Substitutions in a minibinder against a Corynebacterium molybdopterin biosynthesis enzyme

The target was a molybdopterin biosynthesis enzyme from Corynebacterium.

Target sequence: MLTTPARYTGAVIVASDRVYEKQRDNISGDLAAHLLSHHDVHVSRTEVIPEGQEPLRQLLKACVDDGIDVIAVVGSTGVGVGNYTPEISAELIDARLYGLETQVLLEGLKNSPKAGLCRGIIGLTQHGGGSLIINSASSKGGVKDTLGVVLPLLGDIF

Starting binder sequence: DYDYPDFKSYEEATEYFIENREEIMKQIGFKPVTEEDVKKLRELVEKNKEIFEKLTNSELRSFFVLSLMDQLKDSEKIFKQKFLN

Predicted starting complex, target first:
């Protein structure tokens, strides 16, 4: 029932100027939170931040320091100005899951060649533990493909 | 820049997402929902008219897209989590 604690805690960070400035709906962020909740992750933080390095660096580090198990960072994974989600995540990731990154790409390419433009990464902040950081492209399909690959494997990852 | 239109009412939004469900689901790579699932969605909206009447366009879009992407398996849970306490 609703009183059973989730096995994991989670956070969703949306790094997007358009969503931050209320020029676009946060459907992808809402979708990420929904998918997490269906995989035994209680989402305790949801945040929308502007694009760029420092807003994400501060928030992502705070989430990791707070012991959040699963952190989905949505957006800022392309080659455009301010798109630094992979680089900031890499500052914190110790054990990178290249195979899952590849699996996400393959799943996304079934629907769009644009999946190849995503530079997102996936990994744990510590070997054997820490936080799992998952980068996703900003599209609804990208979130679905990314979390659909990773979230069923949380028990194997942790 | 929104993927979906503005609506004059929650009723208009409901019909839009139901009528266009196949195209929307195809674009995001999810399987279409069944007619029985659509019936359950309509019943949920009807049961909660007072809340739906007060939702913004952004809230309506988010609810319906999430409900369709969940294939309407837990639309009531989505509704409760987003709009009730």
């Amino acid at each position: 029932m609703l009183t059973t604690p989730a096995r994991y805690t989670g956070a969703v960070i949306v790094a997007s100027d358009r969503v931050y400035e209320k020029q676009r709906d946060n459907i992808s962020g809402d979708l990420a939170a929904h998918l997490l909740s269906h995989h035994d992750v209680h989402v305790s933080r949801t945040e929308v931040i502007p694009e760029g390095q420092e807003p994400l660096r501060q928030l992502l580090k705070a989430c990791v320091d707070d012991g959040i198990d699963v952190i989905a960072v949505v957006g800022s994974t392309g080659v455009g100005v301010g798109n630094y989600t992979p680089e900031i995540s890499a500052e914190l990731i110790d054990a990178r899951l290249y195979g899952l990154e590849t699996q996400v790409l393959l799943e996304g390419l079934k629907n769009s060649p644009k999946a190849g433009l995503c530079r997102g990464i996936i990994g744990l902040t510590q070997h054997g533990g820490g936080s799992l950081i998952i980068n996703s492209a900003s599209s609804k399909g990208g979130v679905k493909d990314t979390l659909g690959v990773v979230l069923p494997l949380l028990g194997d990852i942790f | 820049d929104y993927d979906y239109p503005d609506f004059k009412s929650y009723e208009e939004a409901t019909e839009y997402f139901i009528e266009n469900r196949e195209e929307i689901m195809k674009q995001i790579g999810f399987k279409p929902v069944t007619e029985e699932d659509v019936k359950k969605l309509r019943e949920l909206v009807e049961k909660n008219k007072e809340i739906f009447e007060k939702l913004t366009n952004s809230e309506l879009r988010s609810f319906f897209v999430l409900s369709l992407m969940d294939q309407l398996k837990d639309s009531e849970k989505i509704f409760k989590q987003k709009f009730l306490n």

All structures and outcomes described here were computed from models of the binding interface, not measured.

With I to Y at position 78, in the binder's fourth helix, the complex was predicted to be more tightly bound. Both side chains lay against target H34, while binder L72 gained contacts with target H34 and H38. The larger ring may have helped by settling the neighboring loop onto the target. This variant became the parent.

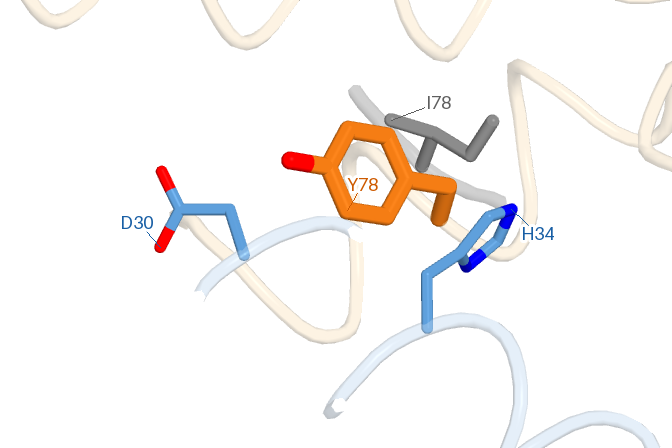
I to Y at position 78 near target D30 and H34, with the old side chain in gray, the new one in orange and target residues in blue. Throughout, dashed lines are the polar contacts of just the one model drawn; only those that persist from model to model count as bonds in the text.

The variant combining G to P at loop position 29 with K to R at position 82 in the fourth helix lost much of its predicted affinity. R82 preserved the salt bridge to target D30. Proline, which has no amide hydrogen to donate, touched target N111 but lacked glycine's backbone hydrogen bond to target K144. Binder I28 also left target K140, and binder L66 and L72 left target H34. The parent was retained.

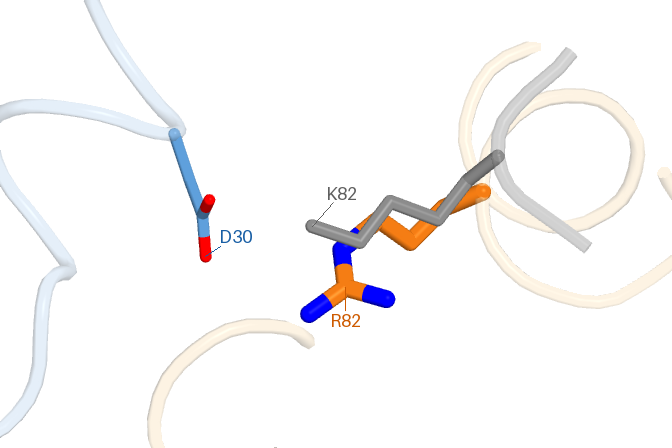
K to R at position 82, with target D30.

The variant with M to F at loop position 69 and Q to K at position 81 in the fourth helix looked like a worse binder than the parent in the prediction. F69 reached target H34 and L35 in addition to L31, and K81, like glutamine, only grazed target S37. However, binder L66 lost target H34, and binder L72 lost both H34 and H38. The ring may have displaced these leucines, although neither substitution was tested alone. Both were dropped.

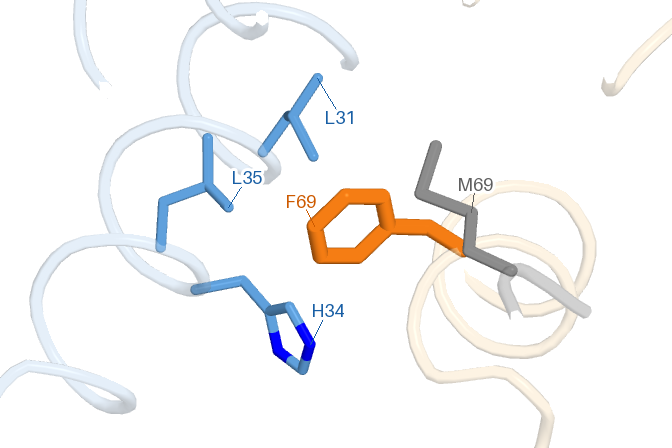
M to F at position 69, with target L31, H34 and L35.

For the binder carrying Q to E at loop position 71 and Q to M at position 81, predicted association was favored over the parent. The glutamines had made only marginal contact with target H38 and S37, respectively. E71 now formed a salt bridge with target K144, M81 rested against target H34, and the backbone of binder L72 hydrogen-bonded to target H38. Charge pairing and nonpolar contact could each have contributed, and both substitutions passed into the new parent.

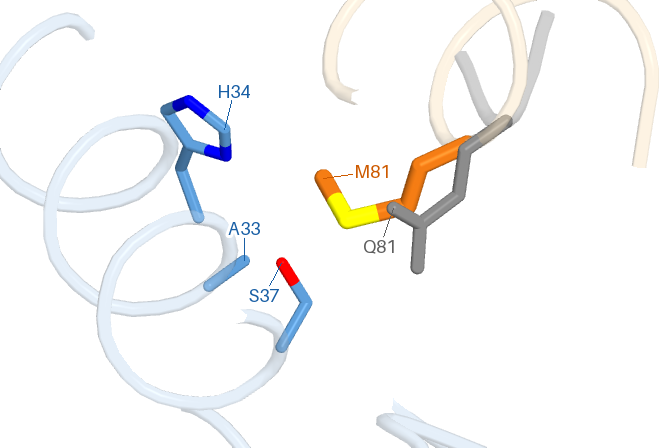
Q to M at position 81, with target A33, H34 and S37.

With D to S at position 1 and F to I at position 30, both in loops, the modelled complex seemed far more loosely bound. D1 had formed a salt bridge with target R18, whereas serine only brushed target Q23. F30 had covered target K140 and K144, whose long aliphatic segments suit an aromatic ring, whereas isoleucine scarcely reached K144. The backbone hydrogen bond from binder G29 to K144 also disappeared. Either substitution could have driven the decline, and neither was kept.

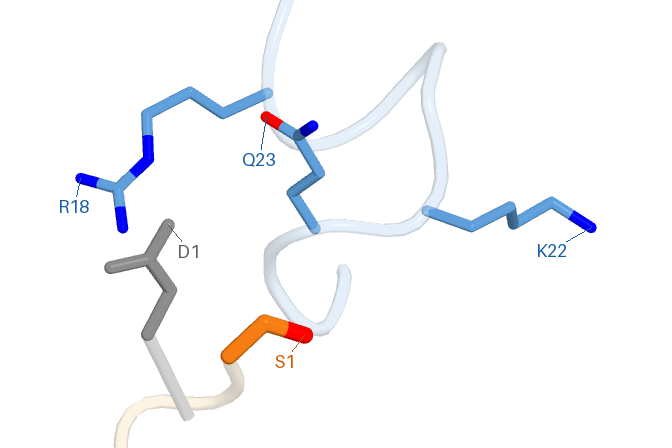
D to S at position 1, with target R18, K22 and Q23.

The variant with S to D at position 62, in the third helix, suffered a large loss of predicted affinity. Serine had hydrogen-bonded to target D30. Aspartate touched target I27 but placed a negative charge close to target D25 and D30, so repulsion probably replaced a favorable bond. Serine was retained.

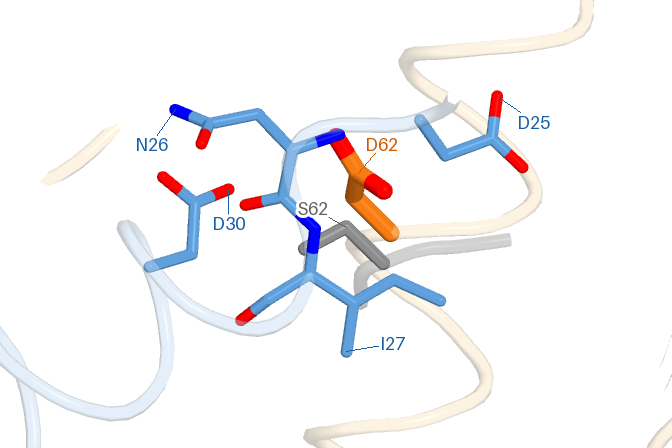
S to D at position 62, with target D25, N26, I27 and D30.

The variant with K to R at position 77, in the fourth helix, was predicted to bind neither better nor worse than the parent. Both basic side chains hydrogen-bonded to the backbone of target S37, consistent with one donor standing in for another. The parent was unchanged.

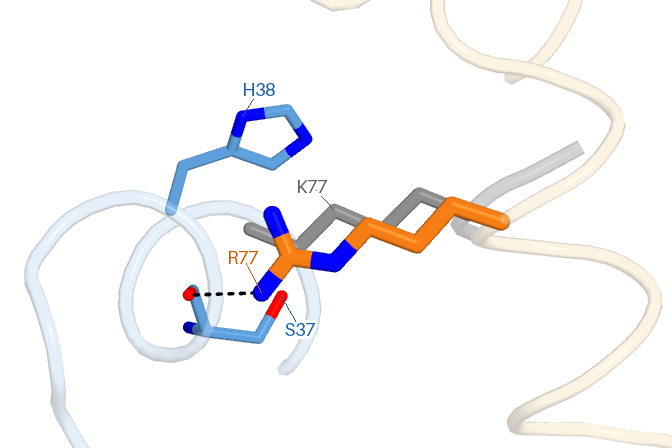
K to R at position 77, with target S37 and H38.

For the binder carrying V to A at position 65 in the third helix and K to R at position 82, computed association was on par with the parent. Alanine still contacted target I27, and arginine still paired with target D30. The pair was not adopted, but its tolerance suggested that proline had been the main liability in the earlier variant containing R82.

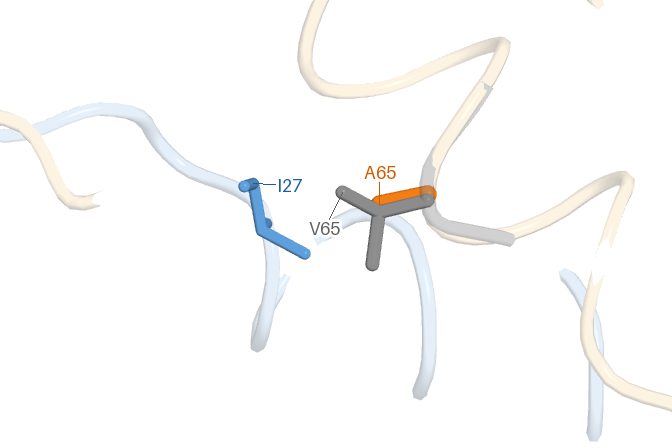
V to A at position 65, with target I27.

With F to W at position 30, the complex was predicted to be more loosely bound. Tryptophan kept the contact with target K144 but lost that with K140. Binder L72 and M81 also came away from target H34, and new contacts elsewhere, including a salt bridge between binder D3 and target R24, did not compensate. The bulkier ring may have shifted the binder, and phenylalanine was kept.

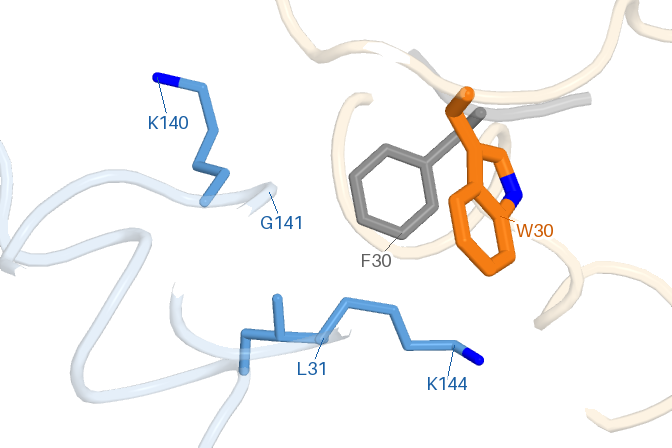
F to W at position 30, with target L31, K140, G141 and K144.

The variant with K to Y at position 77 roughly kept its predicted affinity. Tyrosine gave up the hydrogen bond to the backbone of target S37 and instead lay against target M1, H34, S37 and H38. The broader contact may simply have offset the lost bond. Lysine remained in the parent.

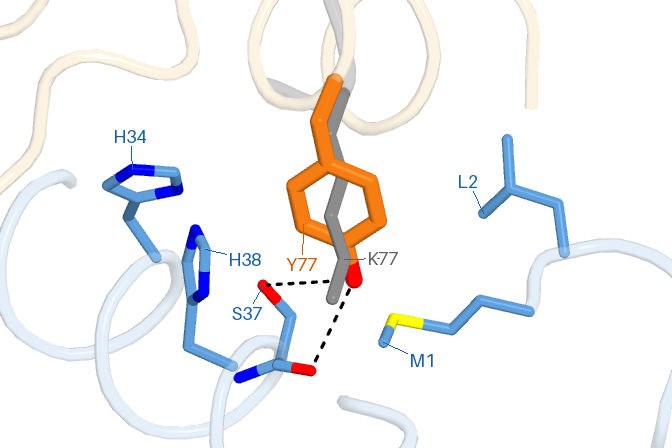
K to Y at position 77, with target M1, L2, H34, S37 and H38.

The variant with Q in place of D at loop position 3 looked, by prediction, about as good a binder as the parent. Aspartate had formed a salt bridge with target K140, while glutamine made no persistent contact. A charge pair near a flexible chain end may contribute little in water. The substitution was not carried forward.

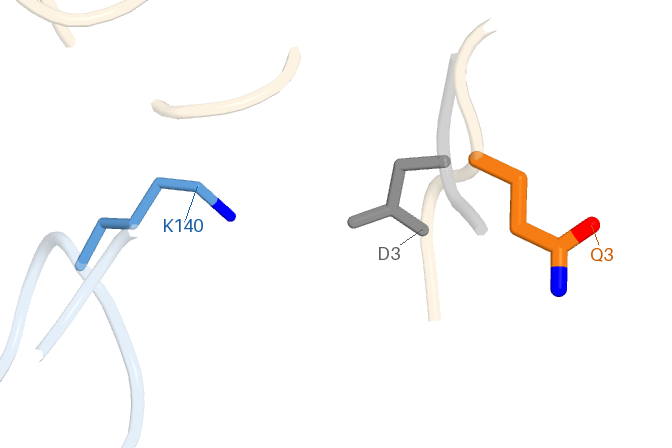
D to Q at position 3, with target K140.

For the binder carrying M to N at position 81, association was expected to match that of the parent. The shorter, polar side chain lost methionine's contact with target H34, and binder L72 lost its backbone hydrogen bond to target H38. Neither interaction therefore seemed essential, which pointed indirectly to E71 as the more useful half of the earlier pair. M81 stayed.

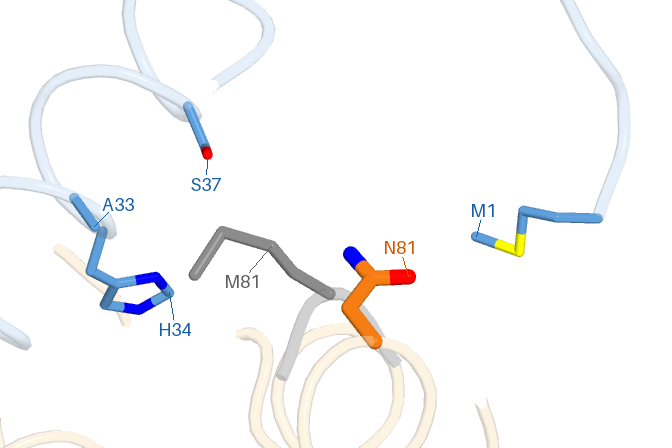
M to N at position 81, with target M1, A33, H34 and S37.

With Y to I at position 78, restoring the starting residue, the modelled complex seemed more tightly bound. Isoleucine still met target H34. Binder L72 lost its hydrogen bond to target H38 but gained contact with target L31, while binder K77 reached H38 and M81 reached S37. The contacts at position 78 did not explain why opposite substitutions had both helped, though the preference may have changed once E71 and M81 were present. This variant became the parent.

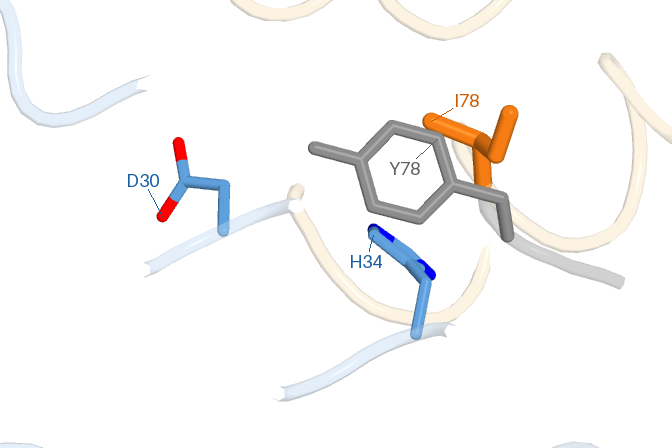
Y to I at position 78, with target D30 and H34.

The variant combining R to Y at position 61 in the third helix with K to Q at position 82 fell sharply in predicted affinity. In the parent, R61 and K82 had formed salt bridges with target D25 and D30, respectively. The variant could not be placed reliably on the target, so its contacts were unknown. Removing both positive charges from this acidic patch was a plausible cause, but their separate effects were unresolved. Both substitutions were discarded.

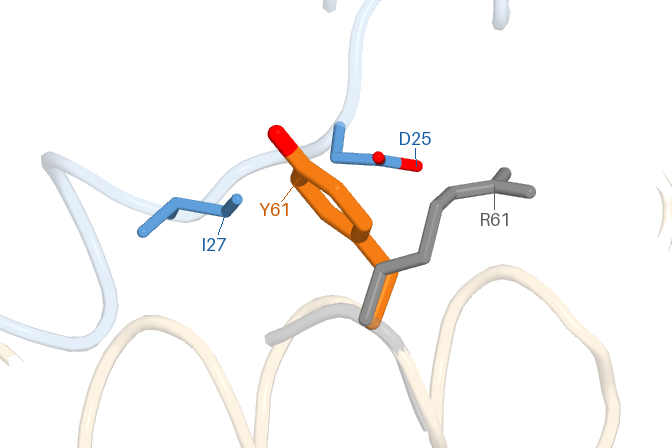
R to Y at position 61, with the variant laid onto the earlier design's pose, beside target D25 and I27.

The variant with V to E at position 65 was predicted to be a far worse binder than the parent. Glutamate still touched target I27, and both it and binder D1 gained salt bridges to target K140. However, binder Y4 lost I27 and binder K77 lost target H38. Since valine and alanine had both been accommodated, the cost of holding a larger, charged group against I27 probably outweighed the new charge pairs. The parent was retained.

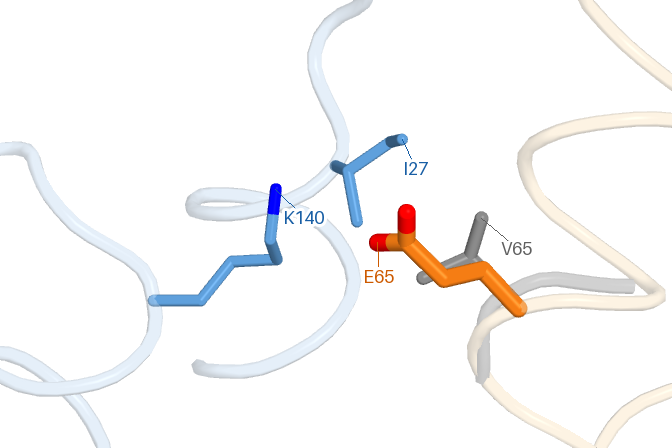
V to E at position 65, with target I27 and K140.

The best design was thus the variant that restored I78. It differed from the start only by Q to E at position 71 and Q to M at position 81, and had a confidently modelled interface and far better predicted binding.

Final binder sequence: DYDYPDFKSYEEATEYFIENREEIMKQIGFKPVTEEDVKKLRELVEKNKEIFEKLTNSELRSFFVLSLMDELKDSEKIFKMKFLN

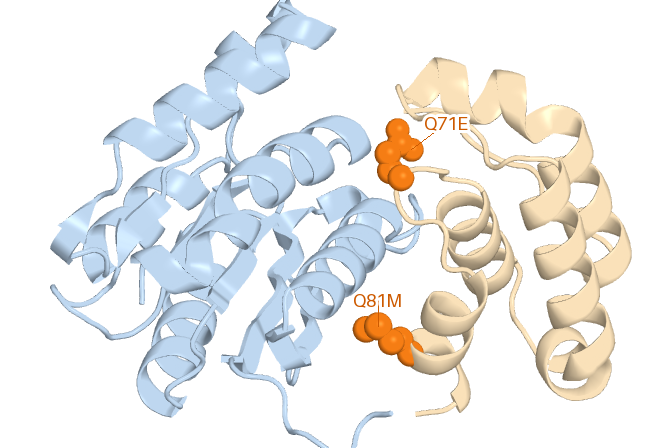
The whole final complex, with the target in pale blue, the binder in pale orange and the side chains that differ from the start as orange spheres.

Overall, the predictions favored positive charges and hydrogen-bond donors opposite target D25 and D30, supplied by binder S58, R61, S62 and a lysine or arginine at 82. They favored a small nonpolar residue at 65 against target I27, with binder L66 and L72 covering target L31 and isoleucine at 78 meeting target H34 in the final background. Around target K140 and K144, the preferred arrangement was glycine at binder position 29, phenylalanine at 30 and an acidic residue at 71. Binder positions 3, 77 and 81 tolerated quite different side chains. The changes to avoid were acidic residues at 62 or 65, tryptophan at 30 and the joint removal of the positive charges at 61 and 82. Proline at 29, isoleucine at 30 and phenylalanine at 69 were also suspect, although each was tested only alongside another substitution.